# Side-chain swaps in a minibinder against a bacterial FABP family protein

The target was a bacterial FABP family protein, or possibly one domain of it.

Target sequence: MATALPTVLASLIGTFAGAGAGEFPTVDPFRYREEVSFVSNGSPVLAYRQRTWDPDSGRPMHAEDGFLRLAGDTRVELLLAHSFGLTEVQEGDLEVEGAPGGVLRLRLASTAIGVAGSAKPVDAVRRELTLDGDALLSELWMSYDGVQSQHLVSELHRVG

Starting binder sequence: GRELTPEERRRRKRRWFRRLVRRLRRRARRHRVSEEDFRAFLREVREEYELILNSDEDVPTAINAMHGLHGFDLAVLIARFFQENPLPQ

Predicted starting complex, target first:
């Protein structure tokens, strides 16, 4: 079965769009537009893509690309490259709550981080993704020098 | 877009810093930080600001906040301060 996607991941397939808000200590609280997609490409993993834009000017802000993998019955792995010079391996738990079509929740934390020479030394990233029907809630926490310094919350809805 | 002159860049940095200090003071009040501790904290914040002011670094924005050396140091300083002085319970 070289190409079968695990059934539990199939609900993520599609494109989600919406808005988010962020906090960073030196910046006024800010908002952004976001688009996330999960694509099946004939392999047992999902290709993951995320993009954000300034809501007023439309200028690109942040981008991520990677792959989401099921690593066991309840374990997930997310392999990522970030446009600000970070690569990471995230690992964590997958949980489905309720009846078929219930809430899917991913809780992921970095287990390996690669930082380009020109980028700031991120030492931890944590994410939670919650899919409830067509609603995708995405949260991210990022730490520098052992101190959590950034928090992002995105509320997205399926558009494709 | 037109490049900003050195004077325009300095003016933007001063304006950004005034807004930052107002936000920090409001947050410190919510966290019940003593006036003495806030003054000491603000002295450190001003030291980092002077480095930003006297450099070619841009004002921190949502797009560029992790790019500047001194802006990054300032962000960590602020985050650490409020981690050490959490909201009272």
């Amino acid at each position: 079965m070289a190409t079968a996607l695990p059934t539990v991941l199939a609900s993520l397939i599609g494109t989600f769009a919406g808005a988010g808000a962020g906090e960073f200590p030196t910046v006024d609280p800010f908002r952004y537009r976001e688009e996330v997609s999960f694509v099946s490409n004939g392999s047992p993993v999902l290709a993951y893509r995320q993009r954000t834009w300034d809501p007023d000017s439309g200028r690109p802000m942040h981008a991520e690309d990677g792959f989401l993998r099921l690593a066991g019955d309840t374990r997930v792995e997310l392999l990522l490259a970030h446009s600000f010079g970070l690569t990471e391996v995230q690992e964590g738990d997958l949980e489905v709550e309720g009846a078929p079509g219930g809430v899917l929740r991913l809780r992921l934390a970095s287990t390996a981080i690669g930082v380009a020479g020109s980028a700031k030394p991120v030492d931890a990233v944590r994410r939670e993704l919650t899919l409830d029907g067509d609603a995708l809630l995405s949260e991210l926490w990022m730490s520098y020098d052992g101190v959590q310094s950034q928090h992002l919350v995105s509320e997205l809805h399926r558009v494709g | 877009g037109r490049e900003l002159t050195p004077e325009e860049r300095r003016r933007r940095k001063r304006r950004w810093f005034r807004r930052l200090v107002r936000r920090l003071r409001r947050r410190a009040r919510r966290h019940r930080v003593s006036e003495e501790d806030f003054r000491a904290f603000l002295r450190e914040v001003r030291e980092e600001y002077e480095l930003i002011l006297n450099s070619d670094e841009d004002v921190p924005t949502a797009i560029n906040a992790m790019h500047g050396l001194h802006g990054f140091d300032l962000a960590v300083l602020i985050a650490r301060f409020f981690q050490e002085n959490p909201l009272p319970q």

All structures and outcomes here were predicted by computer, and none was tested experimentally.

## 1. Positions 19 and 66

The first variant swapped R to Q at position 19, in binder helix 1, and M to F at position 66, in helix 3. Predicted binding was sharply reduced relative to the starting design, which stayed the running best.

R19 had formed a salt bridge with target D28, whereas the neutral Q19 found no steady partner. M66 had rested against target F24, F84 and Y144, while the rigid F66 ring met F84 and M142. The binder shifted, and its R23 lost a backbone hydrogen bond to target V27 and its packing against D28. The missing charge, the bulkier ring or both could have been responsible.

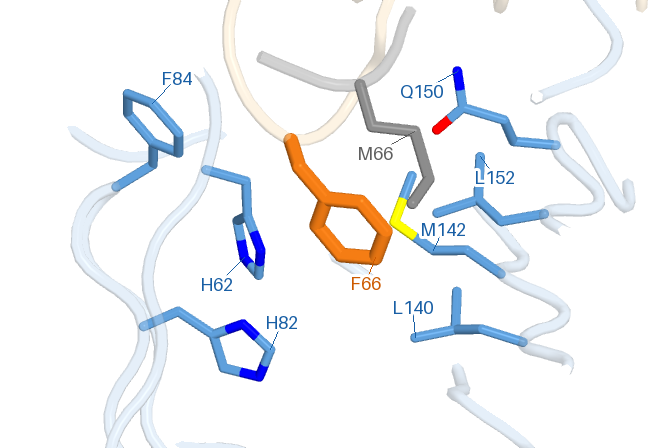
M to F at position 66 near target F84 and M142, with the old binder laid onto the new pose, the old side chain gray, the new one orange and target residues blue. Only one of the repeated predictions is pictured each time, with dashes for its possible hydrogen bonds; the description keeps to bonds found in a majority of the models.

## 2. Position 74

Swapping L to N at position 74, in binder helix 4, was predicted to be strongly deleterious. L74 had lain against target T26, and with asparagine the model could not place the binder reliably. Threonine offers a methyl group as well as a hydroxyl, so the leucine probably supplied nonpolar cover that a small amide could not.

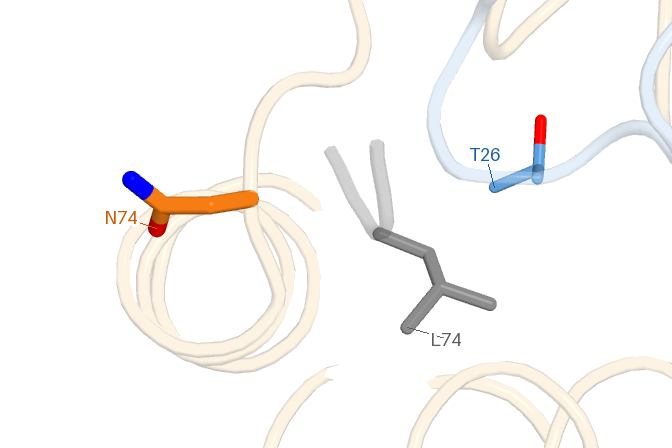
L to N at position 74 beside target T26, with the variant laid onto the earlier pose.

## 3. Positions 66 and 78

This variant combined M to E at position 66 with I to E at position 78, in helix 4. The predicted effect was strongly negative.

Binder M66 had sat among the target's aromatic rings, and I78 against target P25. No dependable pose emerged with the glutamates. Burying charges against nonpolar surfaces is costly, which plausibly explained the result, though neither swap was tested alone.

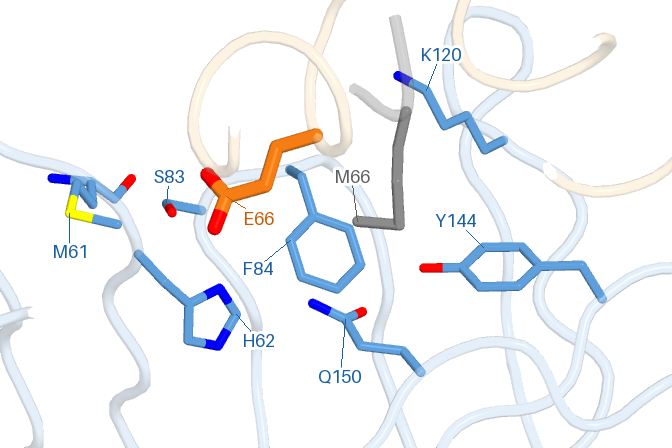
M to E at position 66, shown with target residues including H62, F84 and Y144.

## 4. Positions 23 and 62

With R to M at position 23, in helix 1, and A to V at position 62, in helix 3, the binder was much less likely to bind, by the model.

R23 had lain along target D28, paired with its charge and hydrogen-bonded to the V27 backbone. Methionine could offer the length but none of that polar chemistry. Binder A62 had touched target F30, where valine added bulk. The variant's placement was too uncertain to show what either new side chain did.

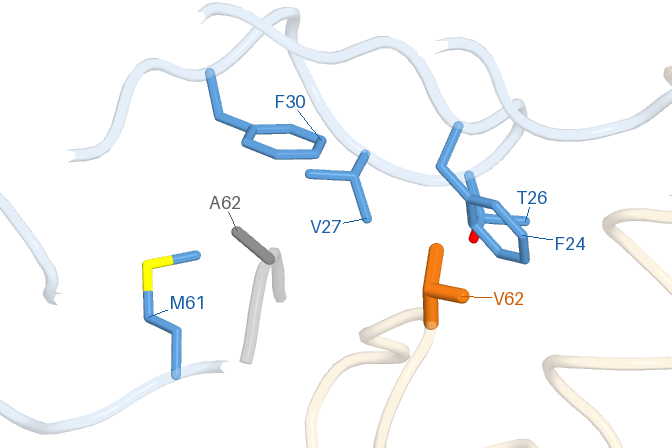
A to V at position 62 near target V27, F30 and M61, with the variant laid onto the earlier pose.

## 5. Positions 61 and 75

The swaps T to S at position 61, in a binder loop, and A to N at position 75, in helix 4, were together expected to hurt binding badly.

T61 had only grazed target V27, and S61 brushed F24 and V27. A75 had fitted against target F24 and P25, whereas N75 lay against P25 and T26 and hydrogen-bonded to the T26 backbone and side chain. Binder M66 gained contact with target M142, binder H67 met target F84, and binder D73 formed a salt bridge with target K120. Binder R23 stopped packing against D28. These mostly favorable-looking changes did not explain the outcome.

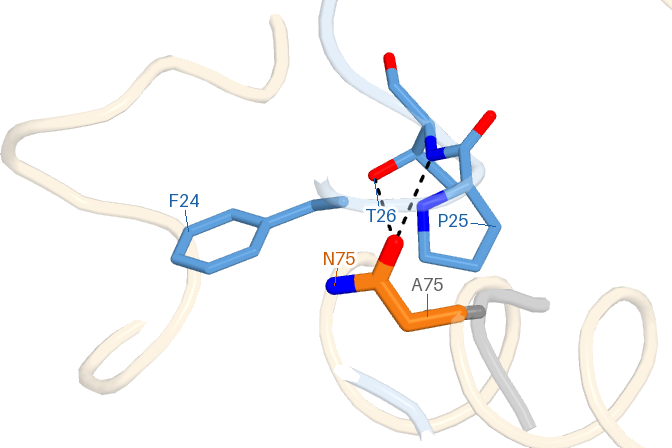
A to N at position 75 beside target F24, P25 and T26.

## 6. Positions 62 and 68

Next came A to Y at position 62 and G to D at position 68, in a binder loop. Predicted binding fell steeply.

A62 had met target F30, and G68 had only skimmed target K120. Although an aspartate might have paired with that lysine, the model settled on no convincing arrangement. The tyrosine may have been too large, or the loop may have needed glycine's backbone freedom.

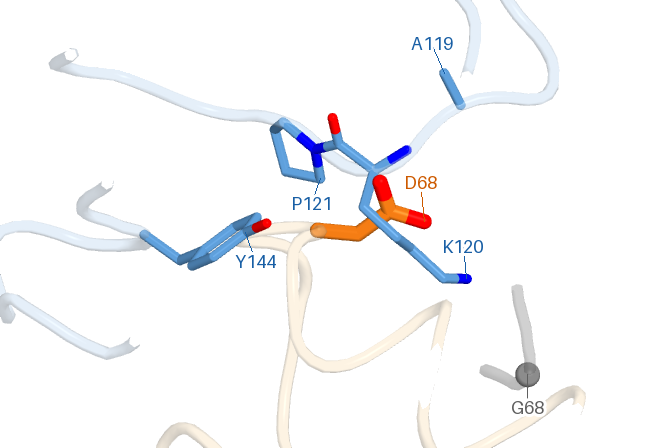
G to D at position 68 near target K120, P121 and Y144, with the variant laid onto the earlier pose.

## 7. Positions 75 and 83

Pairing A to N at position 75 with Q to Y at position 83, both in helix 4, had a large negative predicted effect.

The swaps replaced the small side chain facing target F24 and P25, and a glutamine that had lightly touched target G146, V147 and Q148. This time the pose was unreliable. Both variants carrying N75 had fared poorly, but each included another swap, so the asparagine's share remained uncertain.

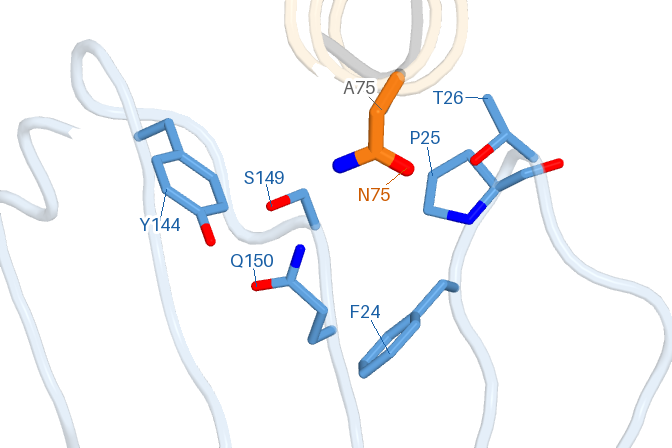
A to N at position 75, shown with target residues including F24, P25, T26 and Q150.

## 8. Position 23

On its own, R to Q at position 23 was predicted to be highly deleterious. The arginine's salt bridge with target D28 and hydrogen bond to the V27 backbone disappeared, and Q23 scarcely reached D28. A new contact between binder I63 and target D54 did not compensate. Together with the methionine variant, this suggested that the position needed arginine's reach and positive charge.

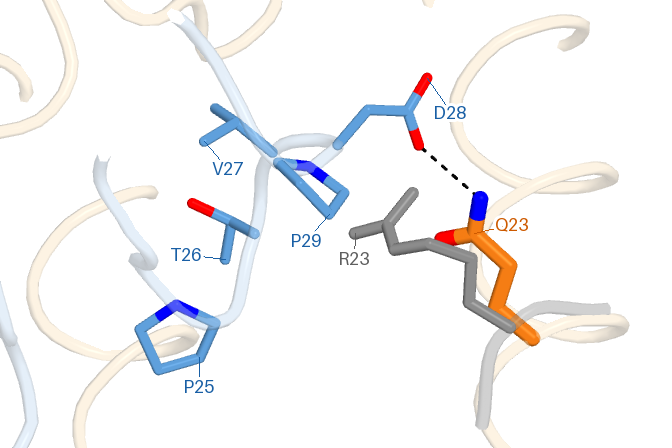
R to Q at position 23 beside target V27, D28 and P29.

## 9. Positions 16 and 80

The variant with W to E at position 16, in helix 1, and R to Q at position 80, in helix 4, was far less likely to bind, by the model.

W16 had hydrogen-bonded to the backbone of target T26. R80 had formed a salt bridge and a backbone hydrogen bond with target D145 while leaning on V147. The new binder could not be positioned with confidence. Glutamate lacks tryptophan's hydrogen-bond donor and glutamine lacks arginine's charge, so either loss may have mattered.

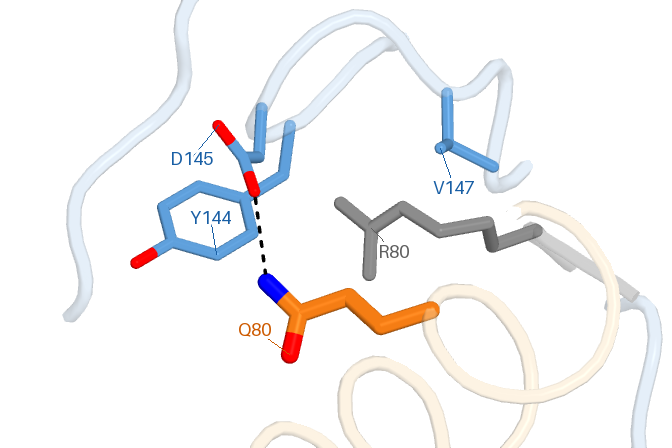
R to Q at position 80 near target Y144, D145 and V147.

## 10. Position 62

Taken alone, A to V at position 62 reduced predicted binding, though less severely than the earlier variants. V62 kept the alanine's contact with target F30 and added M61, but binder R23 no longer packed against target D28. The branched side chain may have nudged the binder out of position. A preference for a small residue would also fit the earlier valine and tyrosine variants.

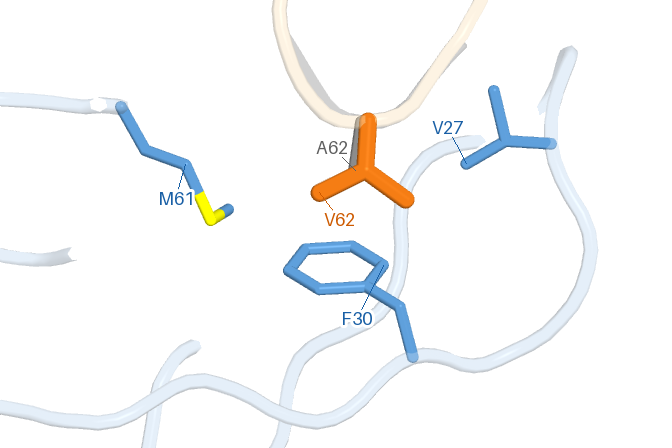
A to V at position 62 beside target V27, F30 and M61.

## 11. Positions 66 and 80

Combining M to A at position 66 with R to D at position 80 was expected to hurt binding.

A66 made no lasting contact where methionine had reached target F24, F84 and Y144. D80 still touched target V147 but lost the bonds to D145, whose charge it now shared. Binder P60 also came away from target T26. An unfilled space and charge repulsion were both plausible causes, and the starting design remained the running best.

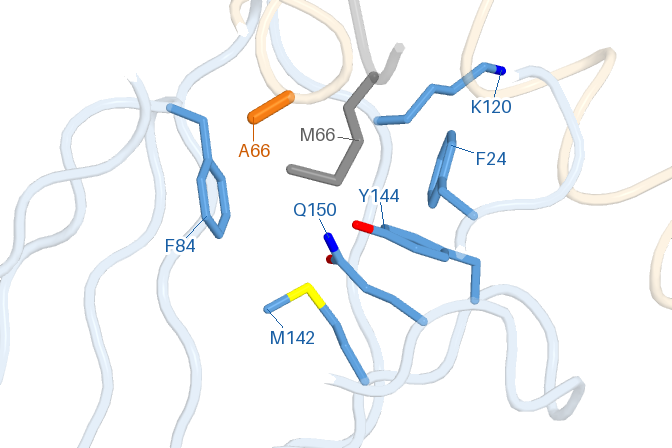
M to A at position 66, shown with target residues including F24, F84 and Y144.

## 12. Positions 75 and 83

For A to W at position 75 with Q to F at position 83, predicted binding was greatly reduced. No trustworthy pose was found. Tryptophan may have overfilled the space alanine had occupied beside target F24 and P25, though the phenylalanine, replacing a light contact with target residues 146 to 148, could also have contributed.

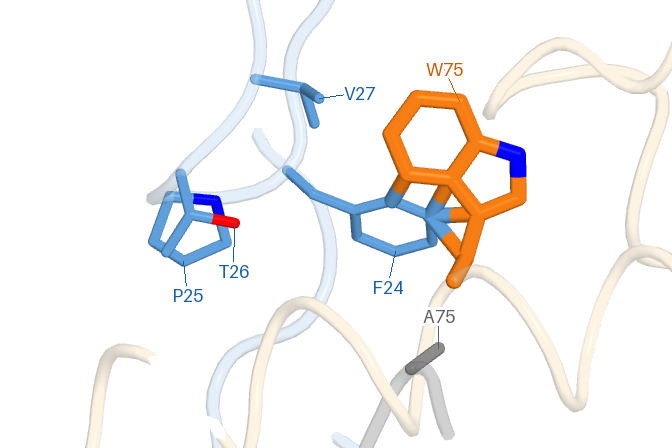
A to W at position 75 beside target F24, P25, T26 and V27.

## 13. Positions 72 and 75

Two helix 4 swaps, F to Q at position 72 and A to D at position 75, were together predicted to be beneficial. This variant became the running best.

F72 had contacted target K120, P121 and Y144, and Q72 kept K120 and Y144. D75 gave up the alanine's contact with target F24, lay against P25 and T26, and hydrogen-bonded to the T26 backbone, the T26 side chain and Q150. Binder I63 gained target D54, and binder M66 traded target F24 for F30 and Y32. Binder R23 lost its bond to the V27 backbone.

N75 had also bonded to T26, so those bonds alone seemed insufficient. The carboxylate's added link to Q150 may have mattered, but the gain could not be assigned to either swap.

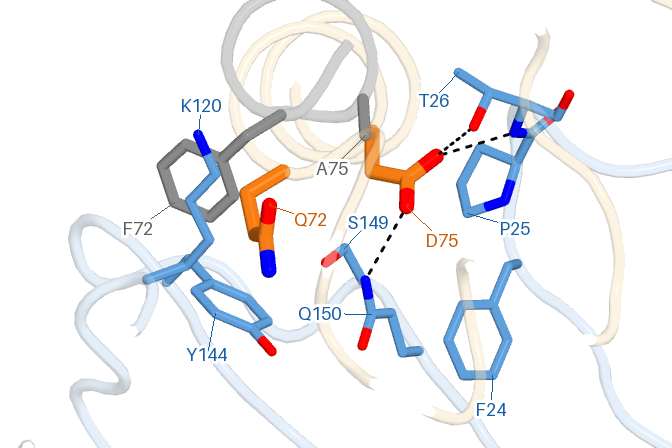
F to Q at position 72 and A to D at position 75, with target residues including T26, K120, Y144 and Q150.

## 14. Positions 16 and 60

On the new running best, W to Q at position 16 and P to S at position 60, in a binder loop, had a strongly negative predicted effect.

Both original residues had engaged target T26, the tryptophan by a backbone hydrogen bond and the proline by packing. Without them the binding mode was uncertain. Glutamine can also donate a hydrogen bond, so the loss of tryptophan's bulk or proline's rigidity may have counted as well.

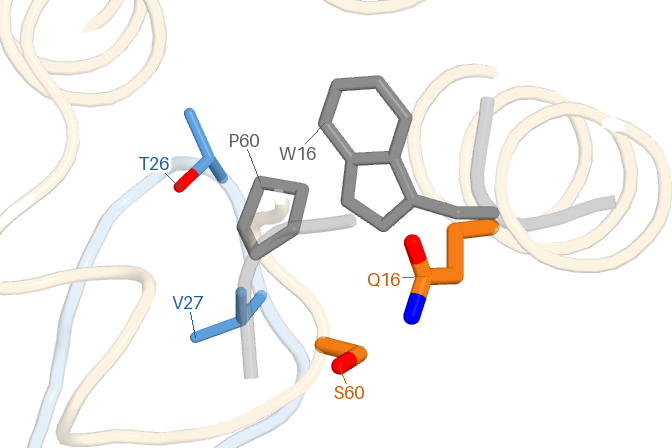
W to Q at position 16 and P to S at position 60 near target T26 and V27.

## 15. Position 60

The single swap P to K at position 60 was expected to hurt binding severely. The proline had rested on target T26, and the lysine variant had no well-defined pose. As with serine, the binder lost a compact nonpolar ring that probably both covered T26 and stiffened the loop.

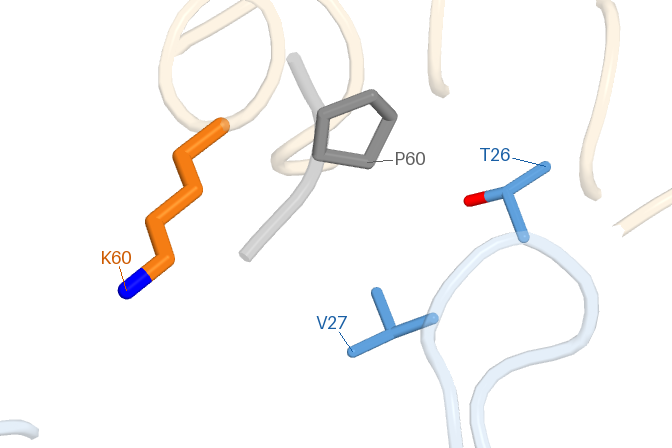
P to K at position 60 near target T26 and V27, with the variant laid onto the earlier pose.

## 16. Position 72

Swapping Q to R at position 72 improved predicted binding, and this variant became the running best.

Q72 had lain against target K120 and Y144. R72 left K120, kept Y144 and hydrogen-bonded to the backbone of target P121. Binder H70 also gained a hydrogen bond to target Q150. Arginine probably suited the site because its long chain could lie along the tyrosine while its tip reached a backbone carbonyl.

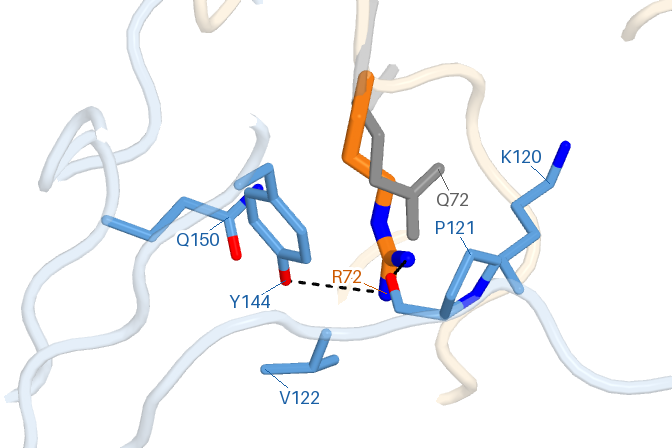
Q to R at position 72 near target K120, P121, Y144 and Q150.

## The resulting design

Variant 16 was the best overall, with a confidently modelled interface and much better predicted binding than the start. It carried forward F to R at position 72, by way of Q, and A to D at position 75.

Final binder sequence: GRELTPEERRRRKRRWFRRLVRRLRRRARRHRVSEEDFRAFLREVREEYELILNSDEDVPTAINAMHGLHGRDLDVLIARFFQENPLPQ

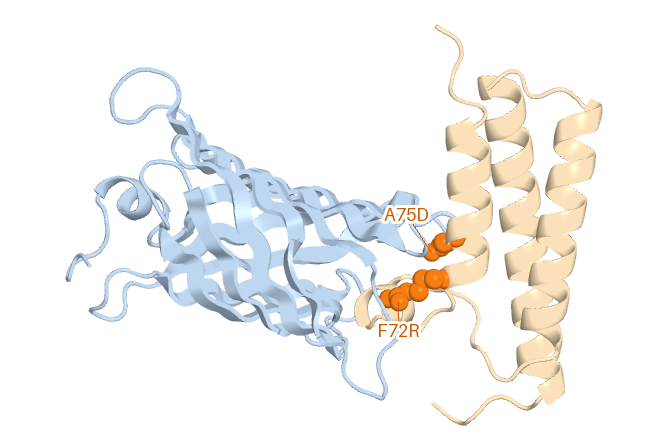
The final complex, with the target pale blue, the binder pale orange and side chains that differ from the start as orange spheres.

## What the predictions favored

The target loop from F24 to D28 carried much of the modelled interface. The predictions favored nonpolar cover for T26 from binder P60 and L74, and positive charge near D28 from R19 and R23. Single swaps supported keeping positions 23, 60 and 74. Binder W16 at T26 and I78 at P25 were changed only in pairs, so their importance was less certain.

In helix 3, the predictions favored a small residue at position 62 beside target F30. They also pointed, through paired swaps only, to a flexible hydrophobic one at position 66, where methionine finally sat among target F30, Y32, T52, M61, H62 and L152.

In helix 4, they favored arginine at position 72, reaching target P121 and Y144, alongside aspartate at position 75, bonding to target T26 and Q150. Binder R80 ended against target V147 without its D145 salt bridge, leaving the need for its charge unsettled.

The changes to avoid, by these predictions, were removing the charge at position 23, putting polar residues at 60 or 74, and enlarging 62. More tentatively, they disfavored glutamate at 66 or 78, asparagine or tryptophan at 75, and aromatic rings at 66 or 83.